The target is carotenoid dehydrogenase: MLEWLDKYQGIIFDLDGTLIDSMPHHLDTWKTTADKFGFPYERVWLHSLGGMPGDKIVDLINERYQLALIPSVVSEFRMTVFNNLSSRGGLIECTNKVLEHFFGKKKLAVGTGSPRASAIQQLQIMGIYPKFDSIVTANDVDKHKPNPDTFLLAAKQINVEPTLCVVFEDTELGKLAAHNAQMDCIMLQGETLRFYPCN

The starting design is a 76-residue minibinder: MKKLEISAEEFKKVMSMPDDERQETMEKLLAKAKDKDDAAEALMKALEEAKPDMSPLAYKNAFGQILAFGIIVESR

Computed backbone of the complex, before any changes:
């Protein structure tokens, strides 16, 4: 069944919630951050912002609650909490199966909204860092998801036309980013996958 | 042991189902198959037989749903 991905020349994975079950851990660090800086914790709303850089999320928190938090200060605190967690999640089985199957056979990339240092550390801890031909992070682009920039740069770095790539994602912002890049998207939703063609 | 057979008409009905119902129906079809390769062959044969009656987008979507299901099955 996995050989049916042979229609694509490049496979691009999101990191958090797609390769690594880290989204609950990220959301928990927002709880700690909300307690520290005194803003309401709305887990469902914060989950919907998955794929967005932390400082942009703070901009939205300021707008939503009429606050003047300093985005870099809040975002750095949250990343410190996340980076000090004893566990940041394990490998997600279905996407790891795809990765293992095509390693050495296809062009493979990561496209994440996470900072480079955190992304590389997570991939190294999980033992999958060497499997990727390209790793594009928040540090590598000016415009972040739902803009296509992350996935377009990943496709460029693996030398594959965007229309011959498929993106694995777990967020609406990530799906929009893939479609804005002219890429089909396979979205992880709980224990299932759903295919979303770009057109 | 007989091979799983899925008609183009049955396939089109399955692909038009809501996501939860389609997933459950595809699990039932897998359970009737000899093995996952038999299920894969039956689903792809049905898709190709239905192809003349499908728009390019509908074909691509149906192929993608079979692919997404196949990834979950392979991960078990």
């Amino acid at each position: 069944m996995l050989e049916w991905l042979d229609k694509y020349q490049g496979i691009i994975f999101d990191l958090d919630g797609t390769l690594i079950d880290s989204m609950p851990h990220h959301l928990d660090t927002w709880k700690t951050t909300a307690d520290k800086f005194g803003f309401p914790y709305e887990r469902v709303w914060l989950h919907s912002l998955g794929g967005m850089p932390g400082d942009k999320i703070v901009d939205l928190i300021n707008e939503r609650y009429q606050l003047a938090l300093i985005p870099s200060v809040v975002s750095e605190f949250r990343m410190t909490v996340f980076n000090n967690l004893s566990s940041r999640g394990g490998l997600i089985e279905c996407t790891n199966k795809v990765l293992e199957h095509f390693f050495g056979k296809k062009k493979l990339a990561v496209g994440t909204g996470s900072p480079r240092a955190s992304a590389i550390q997570q991939l190294q801890i999980m033992g999958i860092y060497p499997k990727f031909d390209s790793i594009v992070t928040a540090n590598d682009v000016d415009k972040h998801k739902p803009n296509p920039d992350t996935f377009l740069l990943a496709a460029k770095q693996i030398n594959v036309e965007p229309t011959l790539c498929v993106v694995f994602e777990d967020t609406e912002l990530g799906k929009l980013a893939a479609h804005n890049a002219q890429m089909d998207c396979i979205m992880l939703q709980g224990e299932t996958l759903r295919f979303y063609p770009c057109n | 042991m007989k091979k799983l057979e899925i008609s183009a008409e049955e396939f089109k009905k399955v692909m038009s189902m809501p996501d939860d119902e389609r997933q459950e129906t595809m699990e039932k079809l897998l359970a009737k198959a000899k093995d996952k390769d038999d299920a894969a062959e039956a689903l792809m044969k049905a898709l190709e037989e239905a192809k003349p009656d499908m728009s390019p987008l509908a074909y691509k979507n149906a192929f993608g749903q079979i692919l997404a299901f196949g990834i979950i099955v392979e991960s078990r």

The site brings together the target's N-terminal helix (Leu2, Trp4, Leu5, Lys7), a helix carrying Cys94 and Val98, and strands bearing Phe168, Asp184 and Thr192 through Phe195. The binder lays its fourth helix across this largely hydrophobic surface, with support from helices 2 and 3. All structures here are computed, so every effect on binding is a prediction rather than a measurement.

Round 1 combines Lys60→Tyr, Ala68→Tyr and Ile72→Asn on binder helix 4. Lys60 forms a salt bridge with target Asp184, Ala68 lies against Leu193 and Arg194, and Ile72 meets Cys94, Thr192 and Leu193. The bottom line is much poorer predicted binding. The variant has no reliable placement; a lost charge pair, crowding at 68 and a polar group at 72 could each contribute.

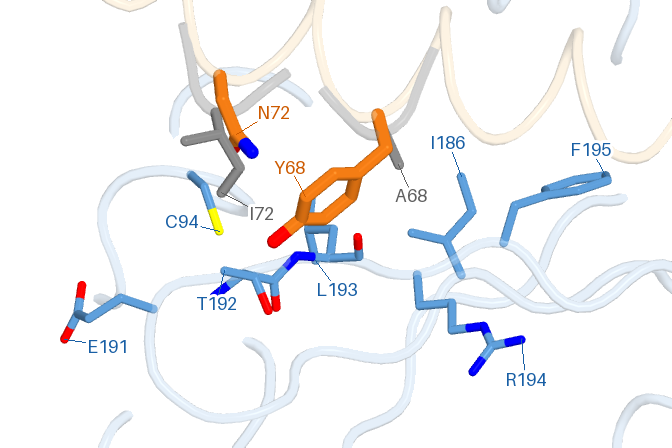
Ala68→Tyr and Ile72→Asn are overlaid on the earlier pose near target Cys94, Leu193 and Arg194, with old side chains gray, new ones orange and target residues blue. Dashes in these pictures mark polar contacts in a single prediction; the discussion ignores those that don't recur across predictions.

Round 2 tries Leu67→Phe on helix 4, where the leucine rests against target Trp4 and Leu5. Relative to the incumbent, still the starting design, this is predicted to be a poorer binder. Its pose is uncertain, but a rigid ring may fit this spot less well than a branched chain.

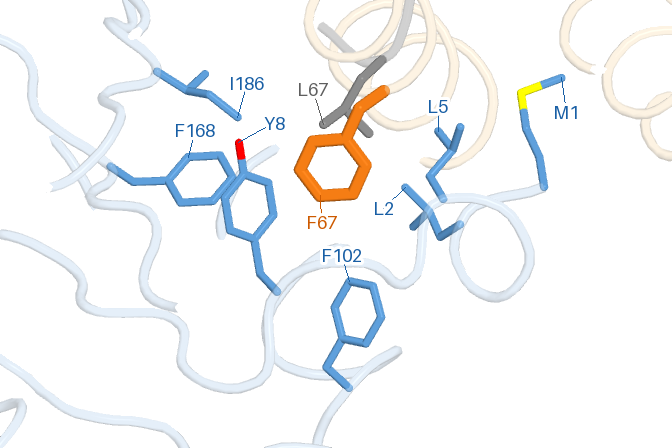
Leu67→Phe is shown with target Leu2, Leu5, Tyr8 and Phe168.

Round 3 makes Lys60→Met, replacing a side chain that runs along target Phe195 and Pro197 and pairs with Asp184. The substitution makes modelled binding far weaker, and no dependable pose emerges. Methionine offers similar length without the charge, which suggests that the salt bridge matters.

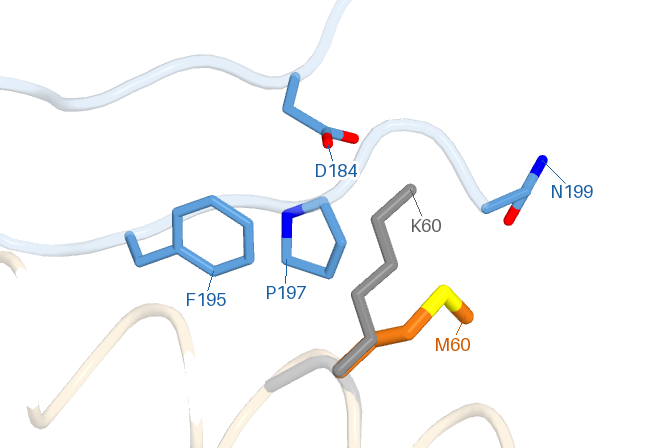
Lys60→Met is overlaid on the earlier pose beside target Asp184, Phe195 and Pro197.

Round 4 brings Asp19→Ala on helix 2 together with Gln65→Phe and Ala68→Ser on helix 4. Asp19 pairs with target Arg194, Gln65 hydrogen-bonds to the Phe195 backbone, and Ala68 contacts Leu193 and Arg194. Checked in silico, the set looks like a major downgrade. It cannot be placed with confidence; phenylalanine's inability to make that hydrogen bond is one of several possible causes.

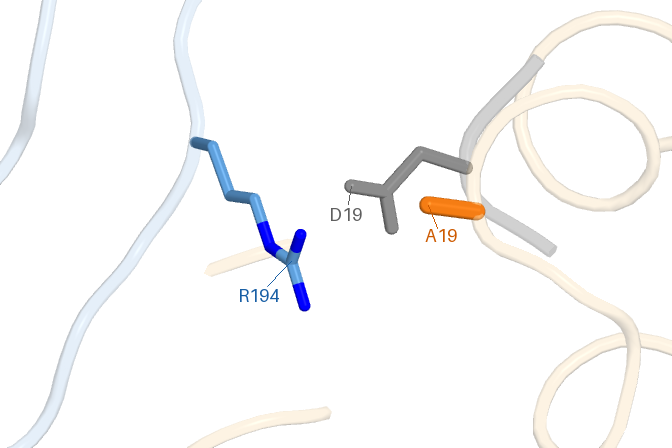
Asp19→Ala is overlaid on the earlier pose next to target Arg194.

Round 5 tests Phe63→Trp on helix 4, where the phenyl ring sits against target Trp4 and Lys7. The upshot is improved predicted binding, and this becomes the incumbent. Tryptophan keeps those partners and also reaches Tyr8 and Phe195, so the larger ring probably helps by spanning the target's N-terminal helix and the nearby strand. Elsewhere, binder Ala40 loses touch with target Trp4, and binder Glu74 with Met1.

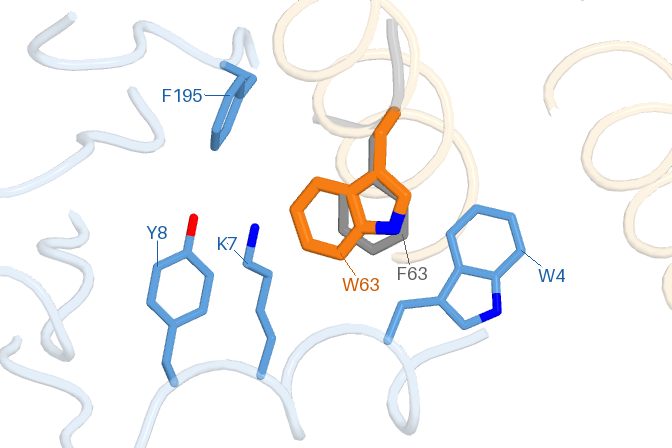
Phe63→Trp is shown among target Trp4, Lys7, Tyr8 and Phe195.

Round 6 makes Asp38→Glu, at a helix 3 position with no persistent target contact. Against the incumbent, this is computed to be a better binder, and it is carried forward. Glu38 does not engage the target either. Binder Ser75 picks up target Lys97, but the contacts do not really explain the gain.

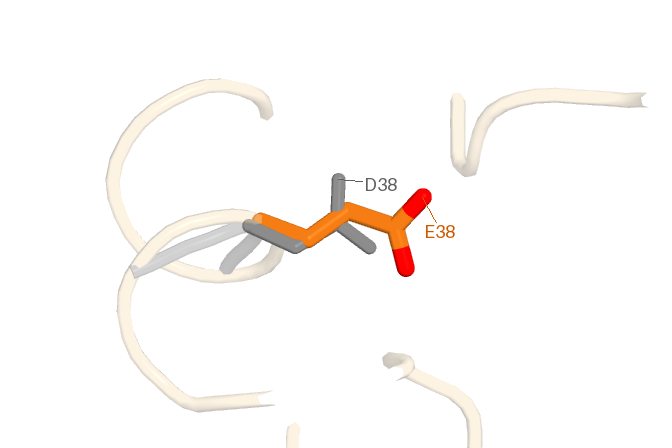
Asp38→Glu is shown with no target residue close enough to draw.

Round 7 combines Trp63→Ile, Gln65→Tyr and Ile72→Tyr. In the incumbent, Trp63 touches target Trp4, Lys7 and Phe195, Gln65 bonds to the Phe195 backbone, and Ile72 covers Cys94, Thr192 and Leu193. Together they make predicted binding much weaker. With no trustworthy pose, I cannot separate the loss of the indole from the effects of the bulky tyrosines.

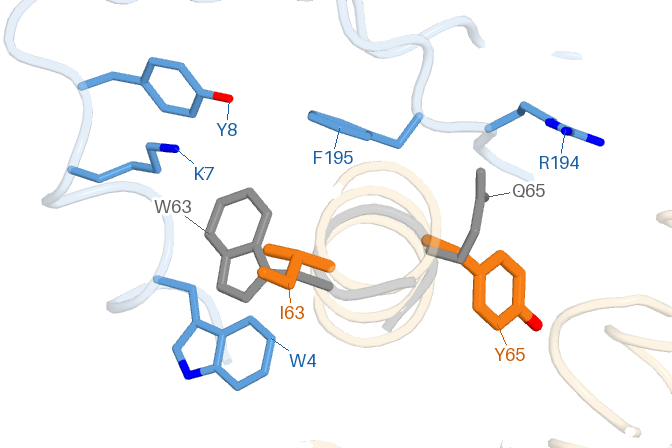
Trp63→Ile and Gln65→Tyr are overlaid on the earlier pose near target Trp4, Lys7 and Phe195.

Round 8 tries Leu57→Ala, Lys60→Met and Gln65→Val along helix 4. Leu57 leans on target Pro197 and Asn199, while Lys60 and Gln65 make the polar links to Asp184 and Phe195. In silico, this looks like a severe downgrade, with no settled pose. Lys60→Met was already damaging alone and may be explanation enough.

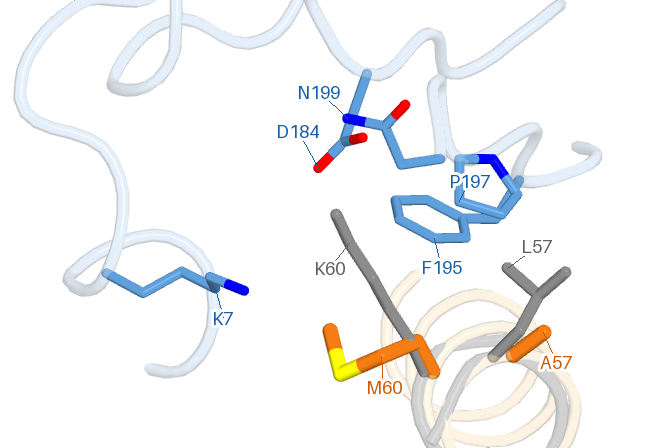
Lys60→Met and Leu57→Ala are overlaid on the earlier pose by target Asp184, Pro197 and Asn199.

Round 9 introduces Ala40→Trp on helix 3, with Trp63→Met and Gly64→Glu on helix 4. Ala40 touches target Met1, Trp63 spans Trp4, Lys7 and Phe195, and Gly64 just grazes Phe195. The net result is far poorer computed binding. The geometry is uncertain, though losing the ring at 63 or forcing a carboxylate in beside Phe195 could be responsible.

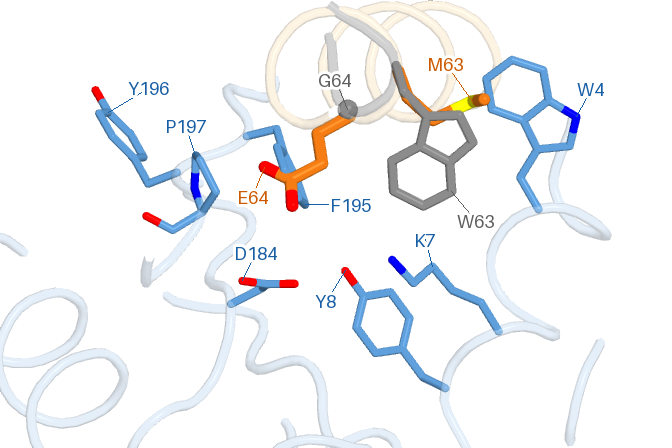
Trp63→Met and Gly64→Glu are overlaid on the earlier pose near target Trp4, Asp184 and Phe195.

Round 10 makes Trp63→Phe, restoring the original residue where the indole meets target Trp4, Lys7 and Phe195. Compared with the incumbent, this is predicted to be a much poorer binder. Phenylalanine holds Trp4 and Lys7 but misses Phe195, while binder Ile66 and Ser75 lose target Met1 and Lys97, respectively. That supports the idea that the indole's reach is what counts.

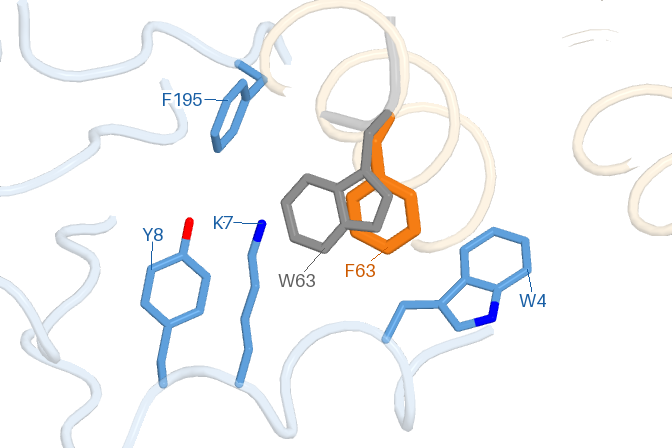
Trp63→Phe is shown among target Trp4, Lys7, Tyr8 and Phe195.

Round 11 tests Asn61→Ile on helix 4, where the asparagine only brushes target Phe195 and Pro197. This makes modelled binding weaker. Ile61 settles against Pro197, but binder Leu57 loses that same proline and Ser75 loses target Glu93. The new contact seems to come at the expense of existing ones.

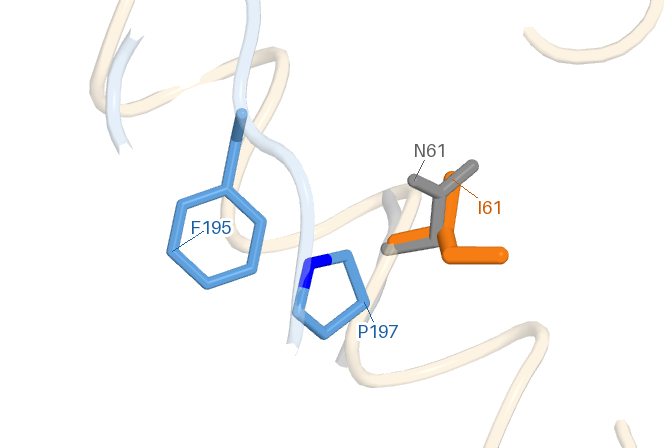
Asn61→Ile is shown beside target Phe195 and Pro197.

Round 12 combines Leu47→Met on helix 3 with Asn61→Ser and Ser75→Glu on helix 4. Leu47 skims target Trp4, Asn61 lightly touches Phe195 and Pro197, and Ser75 lies against Glu93, Cys94 and Lys97. By computation, this is a steep downgrade, without a credible pose. Repulsion between the new glutamate and target Glu93 is plausible, but nothing isolates it.

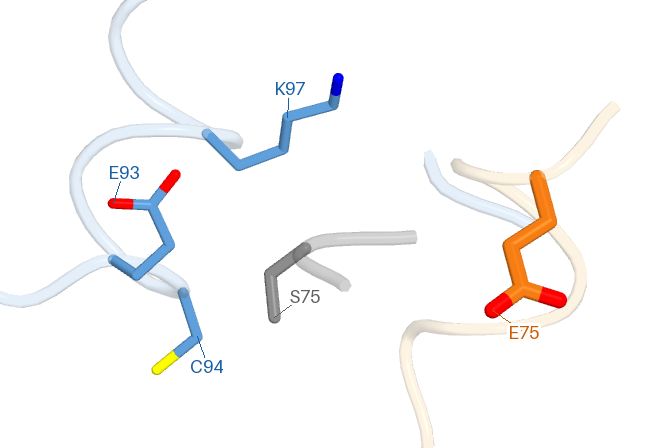
Ser75→Glu is overlaid on the earlier pose near target Glu93, Cys94 and Lys97.

Round 13 makes Gln65→Lys alone, replacing the amide that bonds to the target's Phe195 backbone. The verdict is much poorer predicted binding, and the complex is poorly defined. Lysine probably cannot reproduce the amide's hydrogen bond, a reading consistent with the phenylalanine, tyrosine and valine variants here.

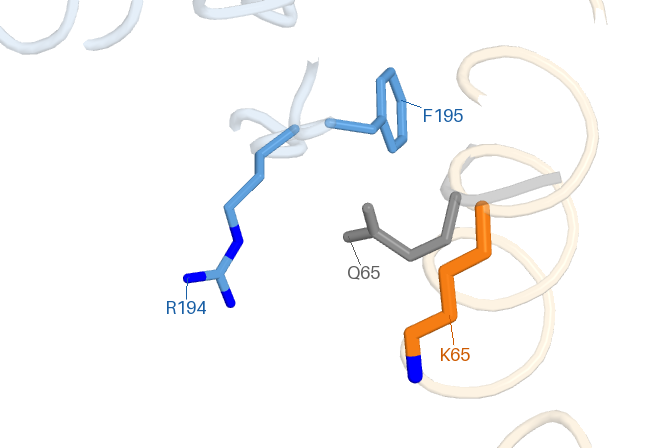
Gln65→Lys is shown with target Arg194 and Phe195.

Round 14 tries Lys60→Glu, reversing a charge that pairs with target Asp184 but also sits near target Lys7. Set against the incumbent, it is expected to bind far less well. Glu60 keeps Pro197, loses Phe195 and faces Asp184 with a like charge, and several other binder contacts slip. Every replacement tried at 60 removes the salt bridge, the likely common problem.

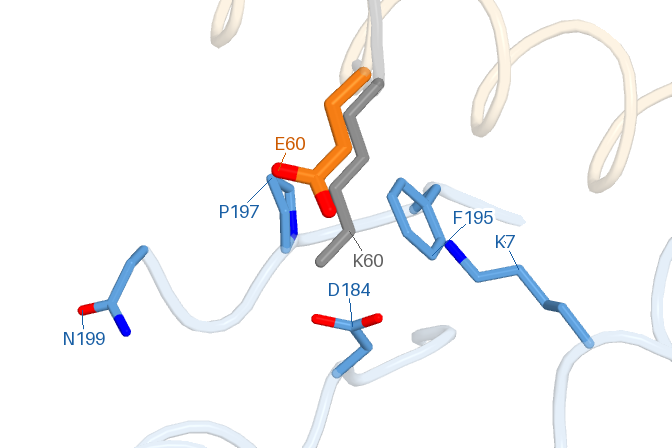
Lys60→Glu is shown with target Lys7, Asp184, Phe195 and Pro197.

Round 15 tests Ala40→Phe, where the alanine touches target Met1. This makes predicted binding stronger, giving a new incumbent. Phe40 has the same partner, while binder Ile66 loses Met1 and Glu74 loses target Leu2. The ring may cover the methionine more fully, though the contacts alone do not establish that.

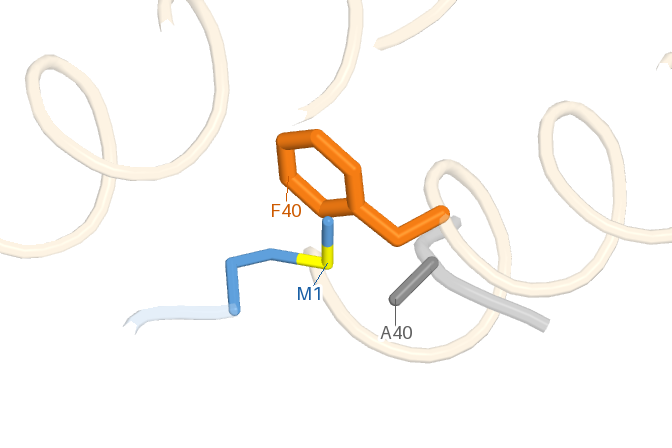
Ala40→Phe is shown next to target Met1.

Round 16 combines Asp19→Phe and Lys32→Glu on helix 2 with Ala39→Leu on helix 3. Asp19 forms the salt bridge with target Arg194; the others have no lasting target contact. Checked in silico, the set looks like an upgrade, and it is kept. Phe19 lies against Thr192 and Arg194, while binder Gln23 gives up Thr192. Aromatic packing may compensate for the lost charge pair, but no single substitution can take the credit.

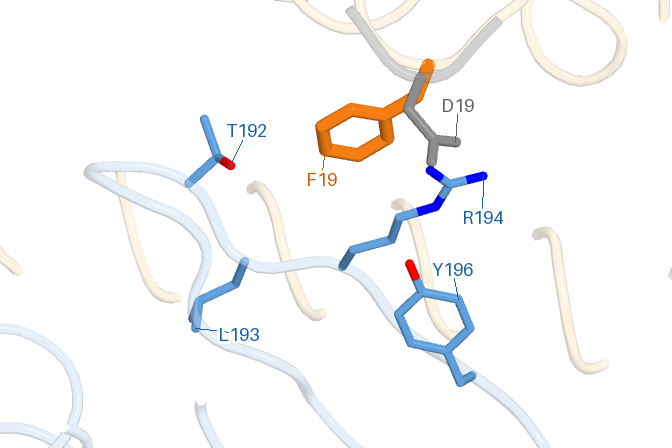
Asp19→Phe is shown with target Thr192, Leu193, Arg194 and Tyr196.

The best design overall carries Asp19→Phe, Lys32→Glu, Asp38→Glu, Ala39→Leu, Ala40→Phe and Phe63→Trp. Its interface is confidently modelled, and it is predicted to bind far better than the start: MKKLEISAEEFKKVMSMPFDERQETMEKLLAEAKDKDELFEALMKALEEAKPDMSPLAYKNAWGQILAFGIIVESR

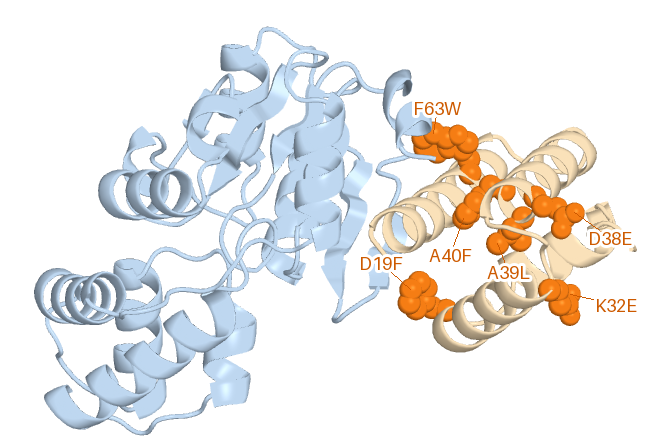
The final complex has the target in pale blue and the binder in pale orange, with side chains that differ from the start as orange spheres.

For this target, the predictions favor an interface carried by binder helix 4. The clearest preferences are tryptophan at 63, reaching from target Trp4 to Phe195; lysine at 60, opposite Asp184; and glutamine at 65, bonded to the Phe195 backbone. Binder Leu57, Ile66, Leu67, Ala68, Ile71 and Ile72 supply the surrounding aliphatic surface, though only Leu67 is tested alone. On the flanks, phenylalanine is favored at 40 against target Met1, and is at least compatible with position 19, whose salt bridge appears dispensable.

The predictions argue against neutralizing or reversing the charge at 60, replacing the amide at 65, shrinking the ring at 63, or putting phenylalanine at 67 or isoleucine at 61. Bulky or polar replacements at 68 and 72, and glutamate at 64 or 75, also deserve caution, although that evidence comes only from combined substitutions.